Our target was the integron-associated effector binding protein domain-containing protein from Bacilli: MADYTLQHKKSFTLTAYGFSIQSNFQDMPAMLKEKAEFWSKLKADGRFDKLKEAAKDDREWSVNEVYQGKPWNYFAVEAGKSVADATRFIEFPDSDYIVVSGSGDKEALFDQLTYRAFGEVLAVITDYAYIGGPNATYRKDNGDGTFYGEFWVPVVRK

We started from a 66-residue minibinder: DLSLFIYLFQMASAEFQLFKEGKKNKKEVLKDLESVEKYLKKQAKTPQGKKALKTFRKYKKDFEED

Predicted complex (target, then binder):
């Protein structure tokens, strides 16, 4: 049985730096290169640390969203103080969510949770459907060399 | 290949959002999803590729029935 929970969440907002993906699905290597280059630049130019300093907790978020008709990927936090040059303030509506959780290596955790949610849980559930909307995954330091994380996928009852 | 699942998730989310915004009708979305499905059939040589195809077909079916 797939390991997940159903949770209702009130609306919330994430403060983010992100980029719009320019490559299409027929050029997968170009897409991967775009994502890798953006995340590398974000770390090198201090924006990664800037968001973490503004965060109200120690959760680091990765967000996927369609915005203005284009797919976007973001690094985000729930902000406790202003980040005037943020790319976007991403609104997550009041909704039910399928939540997939786990612990693992910092750099691999987002992909592992995405695979479990998208490749395993959502592939077999029958009572709920993903109907679109932004999705978010966070990671949080356990303090022992591993990270805890959750992938939040908005769903509706069929 | 985890990147394929992330891409499929983004593609499906984009198409469903365009439908909800009235920028594409149901027929247009289904045609686009069929194009992605054809690509996935060509890639369905590994266990991950076969699972990606199965997952995508479920999302397409759920949209058709909604």
């Amino acid at each position: 049985m797939a390991d997940y929970t159903l949770q209702h969440k009130k609306s919330f907002t994430l403060t983010a730096y992100g980029f719009s993906i320019q490559s299409n699905f027929q050029d997968m290597p170009a897409m991967l290169k775009e994502k890798a280059e953006f995340w590398s630049k974000l770390k090198a130019d201090g924006r990664f640390d800037k968001l973490k300093e503004a965060a109200k907790d120690d959760r680091e978020w990765s967000v996927n969203e369609v915005y203005q008709g284009k797919p976007w990927n973001y690094f985000a936090v729930e902000a406790g103080k202003s980040v005037a040059d943020a790319t976007r303030f991403i609104e997550f509506p009041d909704s039910d969510y399928i939540v997939v959780s786990g612990s693992g290596d910092k750099e691999a955790l987002f992909d592992q949770l995405t695979y479990r949610a998208f490749g395993e849980v959502l592939a077999v559930i029958t009572d709920y459907a993903y109907i679109g909307g932004p999705n978010a995954t966070y990671r949080k330091d356990n303090g022992d060399g591993t990270f805890y994380g959750e992938f939040w996928v908005p769903v509706v009852r069929k | 290949d985890l990147s394929l699942f992330i891409y499929l998730f983004q593609m499906a989310s984009a198409e469903f959002q365009l439908f909800k915004e009235g920028k594409k009708n149901k027929k247009e979305v289904l045609k686009d999803l069929e194009s992605v499905e054809k690509y996935l059939k060509k890639q369905a040589k590994t266990p991950q590729g076969k699972k990606a195809l199965k997952t995508f077909r479920k999302y397409k079916k759920d949209f058709e029935e909604d």

Let's begin with the site. On the target, it took in a loop and helix around F25 and M28, strands carrying V66 and P71, a helix running through Y115, F118 and G119, and the stretch from Y130 to N135. The binder laid its first helix across this surface, with its third helix near the target's F118 to A123.

Every structure here was predicted, and every effect came from comparing modelled interfaces, with nothing measured. Each mutant was made from the best design so far, which I'll call the template.

## Mutant 1: A14F and K23E

The first mutations were A14->F/K23->E. The binder's A14, in the first helix, touched only the target's V66, and K23, in a loop, had no lasting contact. The pair was computed to be favorable and became the template. F14 reached the target's I21, N64, E65, V66 and P71, while E23 met G69. The ring probably filled space that alanine had left empty, though the two mutations were not tested separately.

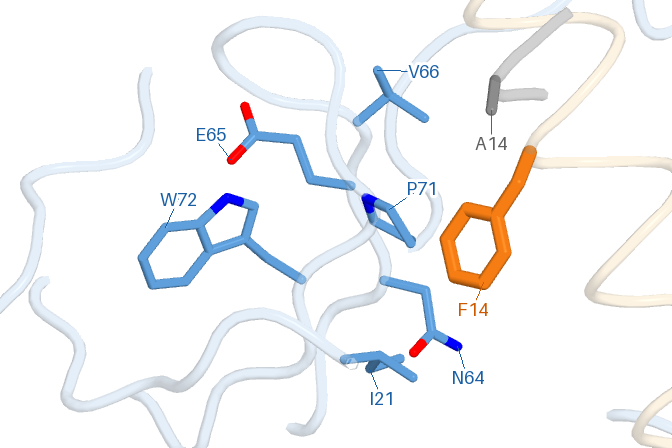
A14->F among the target's I21, N64, E65, V66, P71 and W72, with the old side chain gray, the new one orange and target residues blue. In every panel, a dashed line is a polar contact in that particular model; only those that persist from model to model count as bonds in the text.

## Mutant 2: M11D and D62P

Next came M11->D/D62->P. M11 lay against the target's F25 and M31, while D62, in the third helix, only grazed K158. This combination was computed to be unfavorable. D11 sat by the target's F25 and Q26, having lost M31, and P62 made no regular contact. A carboxylate may have been a poor neighbor for that nonpolar patch, and proline may have strained its helix.

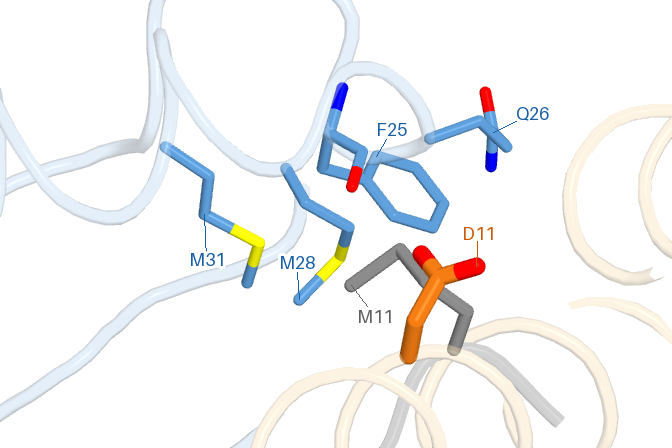
M11->D beside the target's F25, Q26, M28 and M31.

## Mutant 3: E23L and K58R

In E23->L/K58->R, the old residues touched the target's G69 and A123, respectively. The computed effect was unfavorable. Yet L23 kept its contact, and R58 added a hydrogen bond to the target's A123 backbone, so the contacts did not explain the result.

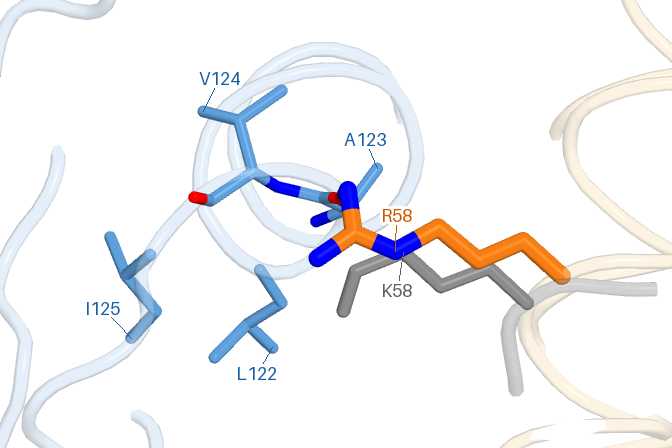
K58->R near the target's L122, A123, V124 and I125.

## Mutant 4: Y7H and F14E

Y7->H/F14->E replaced two aromatic residues of the first helix. Y7 rested on the target's M28 and M31, and F14 covered the patch around V66. The mutant was computed to be unfavorable. H7 kept both methionines and reached the target's L32, but E14 held only V66 and P71. Trading a broad ring for a charge on this partly nonpolar surface was the likelier cost.

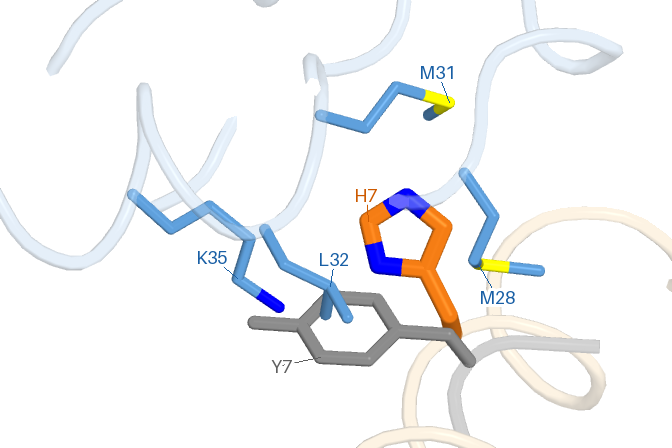
Y7->H with the target's M28, M31, L32 and K35.

## Mutant 5: I6V

Now consider a single mutation, I6->V, at a residue touching the target's D111, T114 and Y115. It was computed to be favorable, and we carried it forward. V6 kept the same partners, while the binder's L2 gained D111, and its Q10 met N64 and hydrogen-bonded to N135. Removing one carbon perhaps let the helix settle more closely.

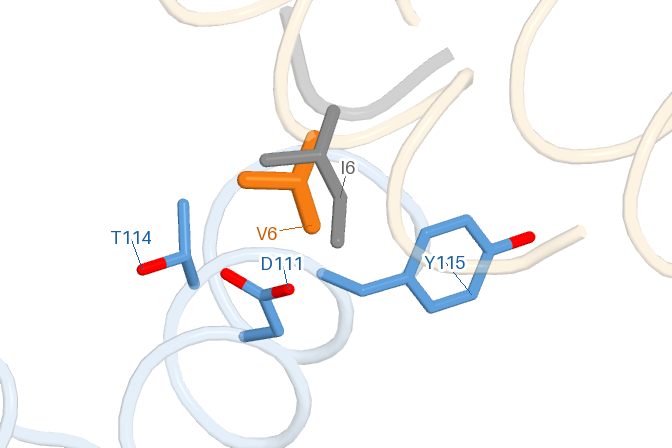
I6->V against the target's D111, T114 and Y115.

## Mutant 6: F9L and Y59M

F9->L/Y59->M came next. F9 lay on the target's Y115, F118 and G119. Y59, in the third helix, touched F118 and L122 and hydrogen-bonded to the F118 backbone. The pair was computed to be about neutral, so the template stayed. L9 kept Y115 and F118, and M59 kept only F118. Gains elsewhere, including the binder's L8 on the target's F25, may have offset the losses.

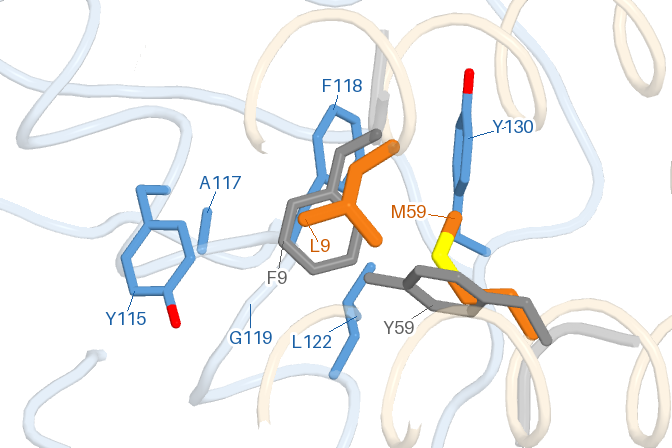
F9->L/Y59->M around the target's Y115, F118, G119, L122 and Y130.

## Mutant 7: F9I and K20V

With F9->I/K20->V, we changed that same ring on the target's Y115, F118 and G119, plus a lysine that brushed I131 to G133. This was computed to be strongly unfavorable. I9 retained only F118, V20 had no stable partner, and the binder's T55 lost the target's G119 and A123. Isoleucine branches close to the backbone and may have lacked the reach that leucine partly preserved, although the lysine's loss could also have mattered.

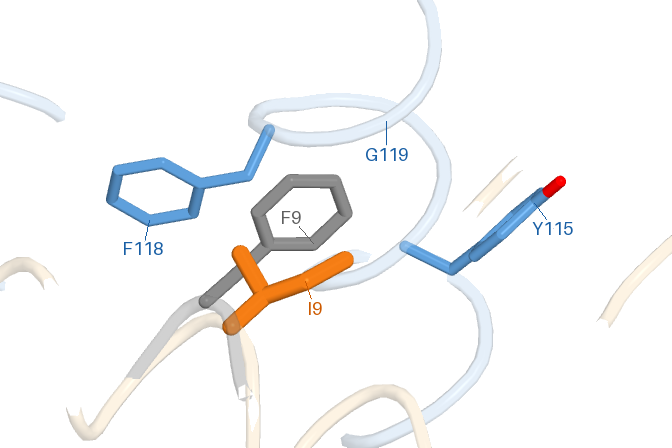
F9->I facing the target's Y115, F118 and G119.

## Mutant 8: L2I and L18M

L2->I/L18->M altered both ends of the first helix. L2 touched the target's D111, Q112 and Y115, and L18 touched V66 and G69. The pair, computed to be favorable, gave us a new template. I2 kept Q112 and Y115, while M18 extended to the target's K70. Methionine's longer, flexible chain plausibly followed that surface better, but its share of the gain was not isolated.

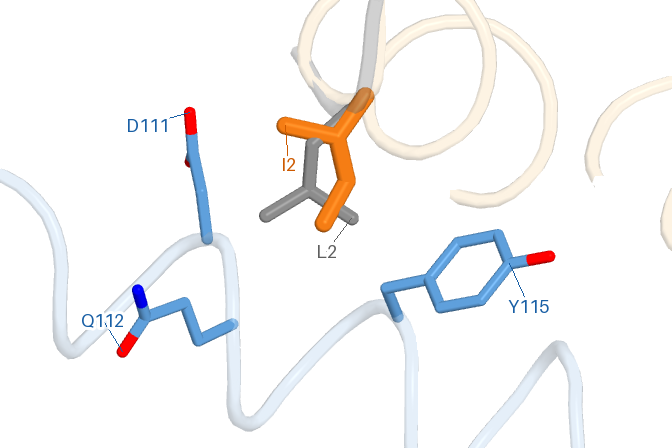
L2->I next to the target's D111, Q112 and Y115.

## Mutant 9: L4I, F9V and Y59F

Then came L4->I/F9->V/Y59->F. L4 touched the target's M28, F9 spanned Y115 to G119, and Y59 lay on F118 and L122 with its backbone hydrogen bond. Together they were computed to be unfavorable. I4 kept M28, but V9 reached only F118, and F59 kept its neighbors without the hydroxyl needed for that bond. A short, branched residue at position 9 was again a suspect.

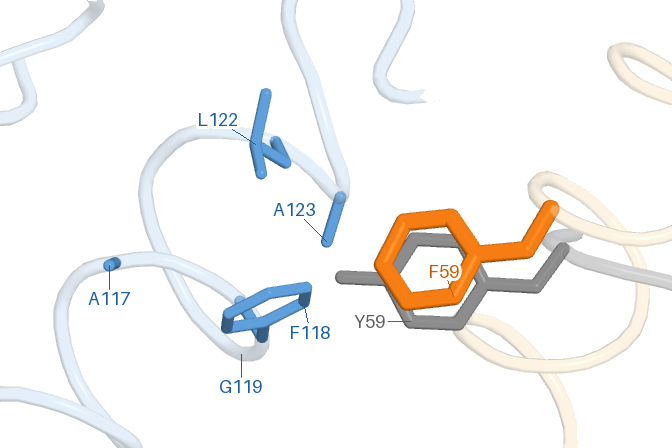
Y59->F by the target's A117, F118, G119, L122 and A123.

## Mutant 10: L4A, M11K and Q17R

Take L4->A/M11->K/Q17->R. L4 touched the target's M28 and M11 its F25. Q17 nestled among E65, V66, G132 and G133, hydrogen-bonding to the backbones of V66 and G133. The computed outcome was strongly unfavorable. The binder could not be placed reliably, so we had no new contacts to trust. A smaller nonpolar side chain, a charge beside F25 or a bulky arginine in glutamine's niche could each have contributed.

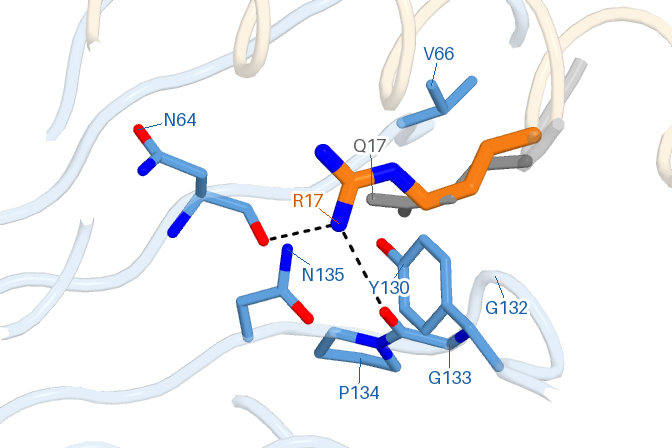
Q17->R with the target's N64, V66, Y130 and G132 to N135.

## Mutant 11: L4I, M11F and T55A

L4->I/M11->F/T55->A revisited the binder residues on the target's M28 and F25. It also changed T55, which touched G119 and A123 and hydrogen-bonded to the G119 backbone. This set was computed to be favorable and replaced the template. I4 stayed on M28, F11 on F25 and A55 on G119, and the binder's Y59 gained a hydrogen bond to the A123 backbone. Ring against ring may have suited F25, consistent with the setbacks when position 11 was charged. Alanine may also have eased the third helix's approach.

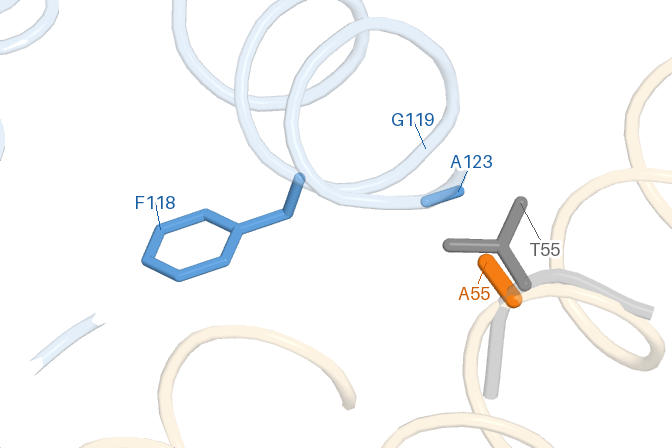
T55->A opposite the target's F118, G119 and A123.

## Mutant 12: F16W and E21Q

In F16->W/E21->Q, the old ring touched the target's Y130, while the glutamate had no consistent partner. The mutations were computed to be favorable, and both entered the template. W16 covered Y130 and G132, and Q21 touched the target's V66 and hydrogen-bonded to its backbone. The larger ring offered more surface, and an amide can donate a hydrogen bond where a carboxylate cannot. Either might have helped.

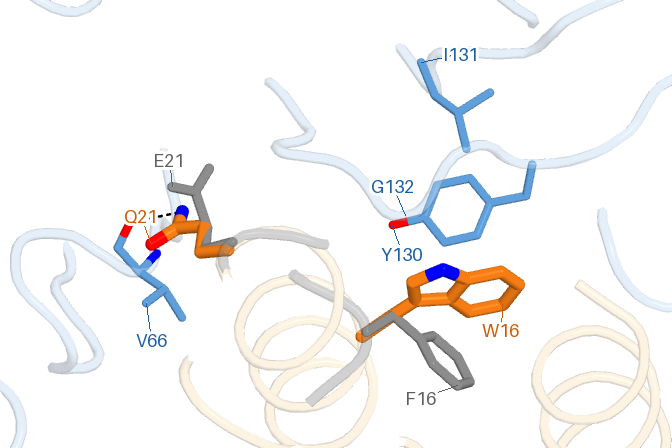
F16->W/E21->Q near the target's V66, Y130, I131 and G132.

## Mutant 13: F9V and M18T

F9->V/M18->T changed the ring on the target's Y115, F118 and G119 and the methionine along V66, G69 and K70. The result was computed to be unfavorable. V9 again held only F118, and T18 hardly reached V66. The binder's F5 picked up F118 and G119, but that apparently could not make up for two shortened side chains.

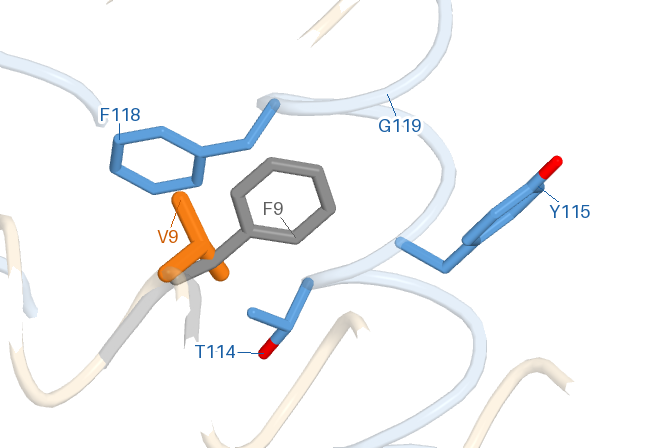
F9->V alongside the target's T114, Y115, F118 and G119.

## Mutant 14: S3W

S3->W stood alone, at a serine that only skimmed the target's M28 and D111. It was computed to be unfavorable. W3 did reach the target's L32, and other contacts appeared, but the binder's Q48 lost its backbone hydrogen bond to Y115. The bulky ring may have nudged the binder out of place, so extra contact was no guarantee of improvement.

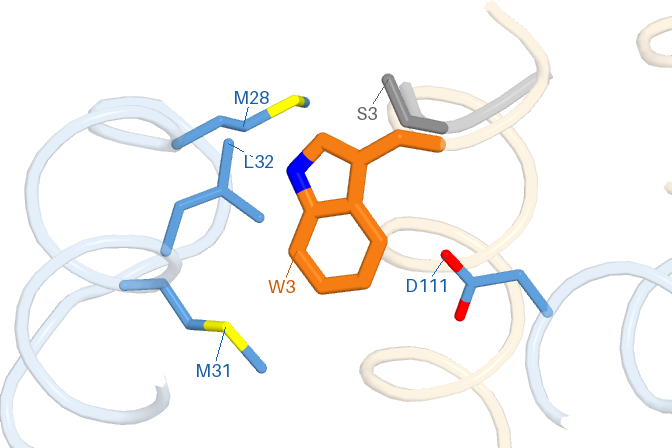
S3->W amid the target's M28, M31, L32 and D111.

## Mutant 15: I2V and Y7L

Next we had I2->V/Y7->L. I2 touched the target's D111, Q112 and Y115. Y7 lay against F25, M28 and M31 and hydrogen-bonded to the N24 and F25 backbones. The computed effect was essentially neutral, leaving the template unchanged. V2 lost Q112, and L7 touched M28 and L32 without those hydrogen bonds. Nonpolar contact seemed able to stand in for the tyrosine's polar interactions.

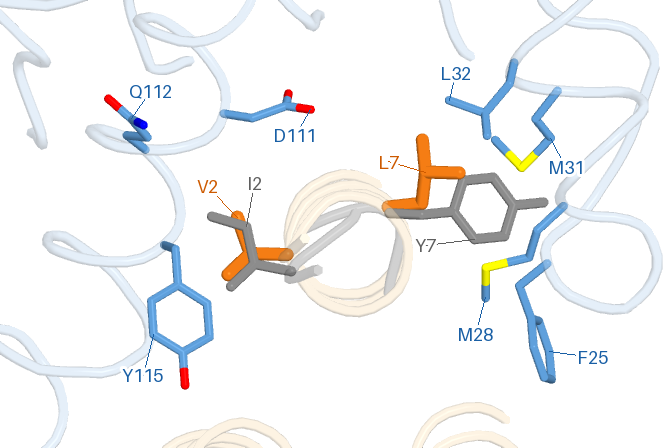
I2->V/Y7->L with the target's F25, M28, M31, L32, D111, Q112 and Y115.

## Mutant 16: F14E and Q17I

F14->E/Q17->I changed neighbors on the target's V66 strand. F14 also reached I21 and P71, while Q17 touched E65, V66 and P134 and hydrogen-bonded to the N64 and V66 backbones. This mutant was computed to be unfavorable. E14 again kept only V66 and P71. I17 touched V66, G132 and G133, but its side chain could make no hydrogen bonds, and the binder's Y7 lost its own. Both the ring and the amide were probably missed.

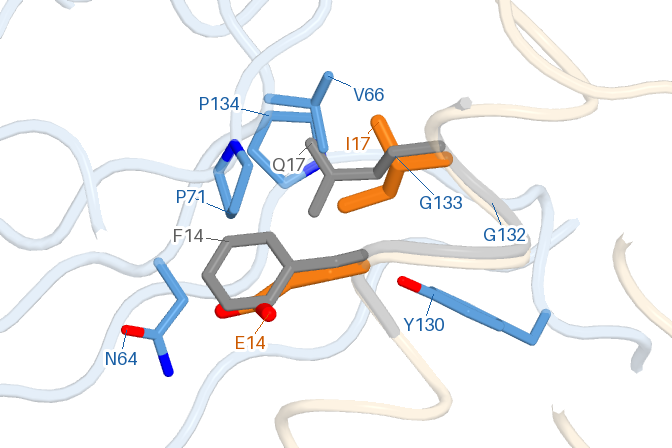
F14->E/Q17->I around the target's N64, V66, P71, Y130 and G132 to P134.

## Mutant 17: V36A

V36->A trimmed a residue in the second helix that touched the target's F25. It was computed to make little difference and was not kept. A36 still met F25, suggesting that valine's extra bulk added little.

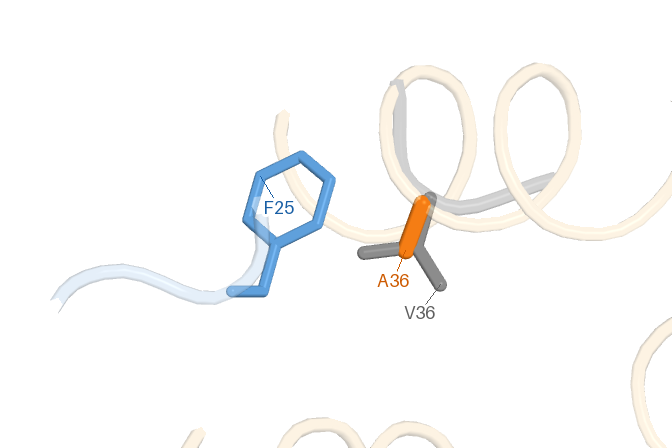
V36->A beside the target's F25.

## What the target wanted

The best design overall was mutant 12, computed to be far more favorable than the start, with a confidently predicted interface. It carried L2->I/L4->I/I6->V/M11->F/A14->F/F16->W/L18->M/E21->Q/K23->E/T55->A.

Its sequence was: DISIFVYLFQFASFEWQMFKQGEKNKKEVLKDLESVEKYLKKQAKTPQGKKALKAFRKYKKDFEED

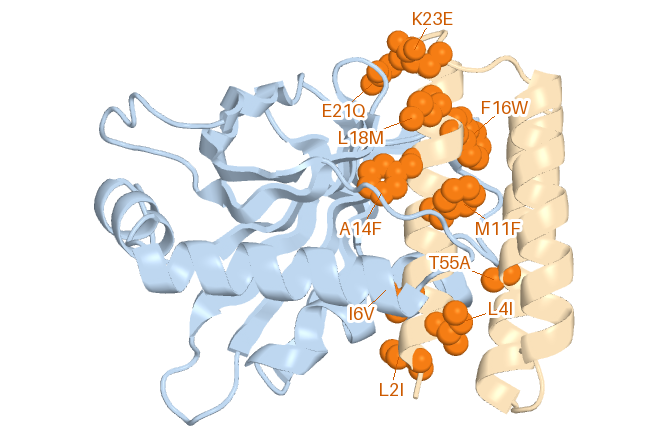
The whole final complex, with the target pale blue, the binder pale orange and side chains that differ from the start as orange spheres.

So what should you take home? The binder's first helix carried most of the interface, and the predictions favored aromatic residues along it: F9 on the target's Y115, F118 and G119, F11 on F25, F14 across the V66 and P71 patch, and W16 on Y130. Around V66, they favored a long, flexible M18 and glutamines at binder positions 17 and 21 that could hydrogen-bond to the target's backbone. They also favored compact side chains facing the target's helix, with V6 near T114 and A55 on G119. The binder's positions 2, 7 and 36 tolerated smaller nonpolar residues, as did 9 and 59 with leucine and methionine together.

The predictions argued against valine or isoleucine at binder position 9, charges at 11 or 14, threonine at 18, arginine or isoleucine at 17, and tryptophan at 3. Among these preferences, only valine at 6, the tolerance at 36 and the penalty at 3 came from single mutations. The rest were inferred from combinations.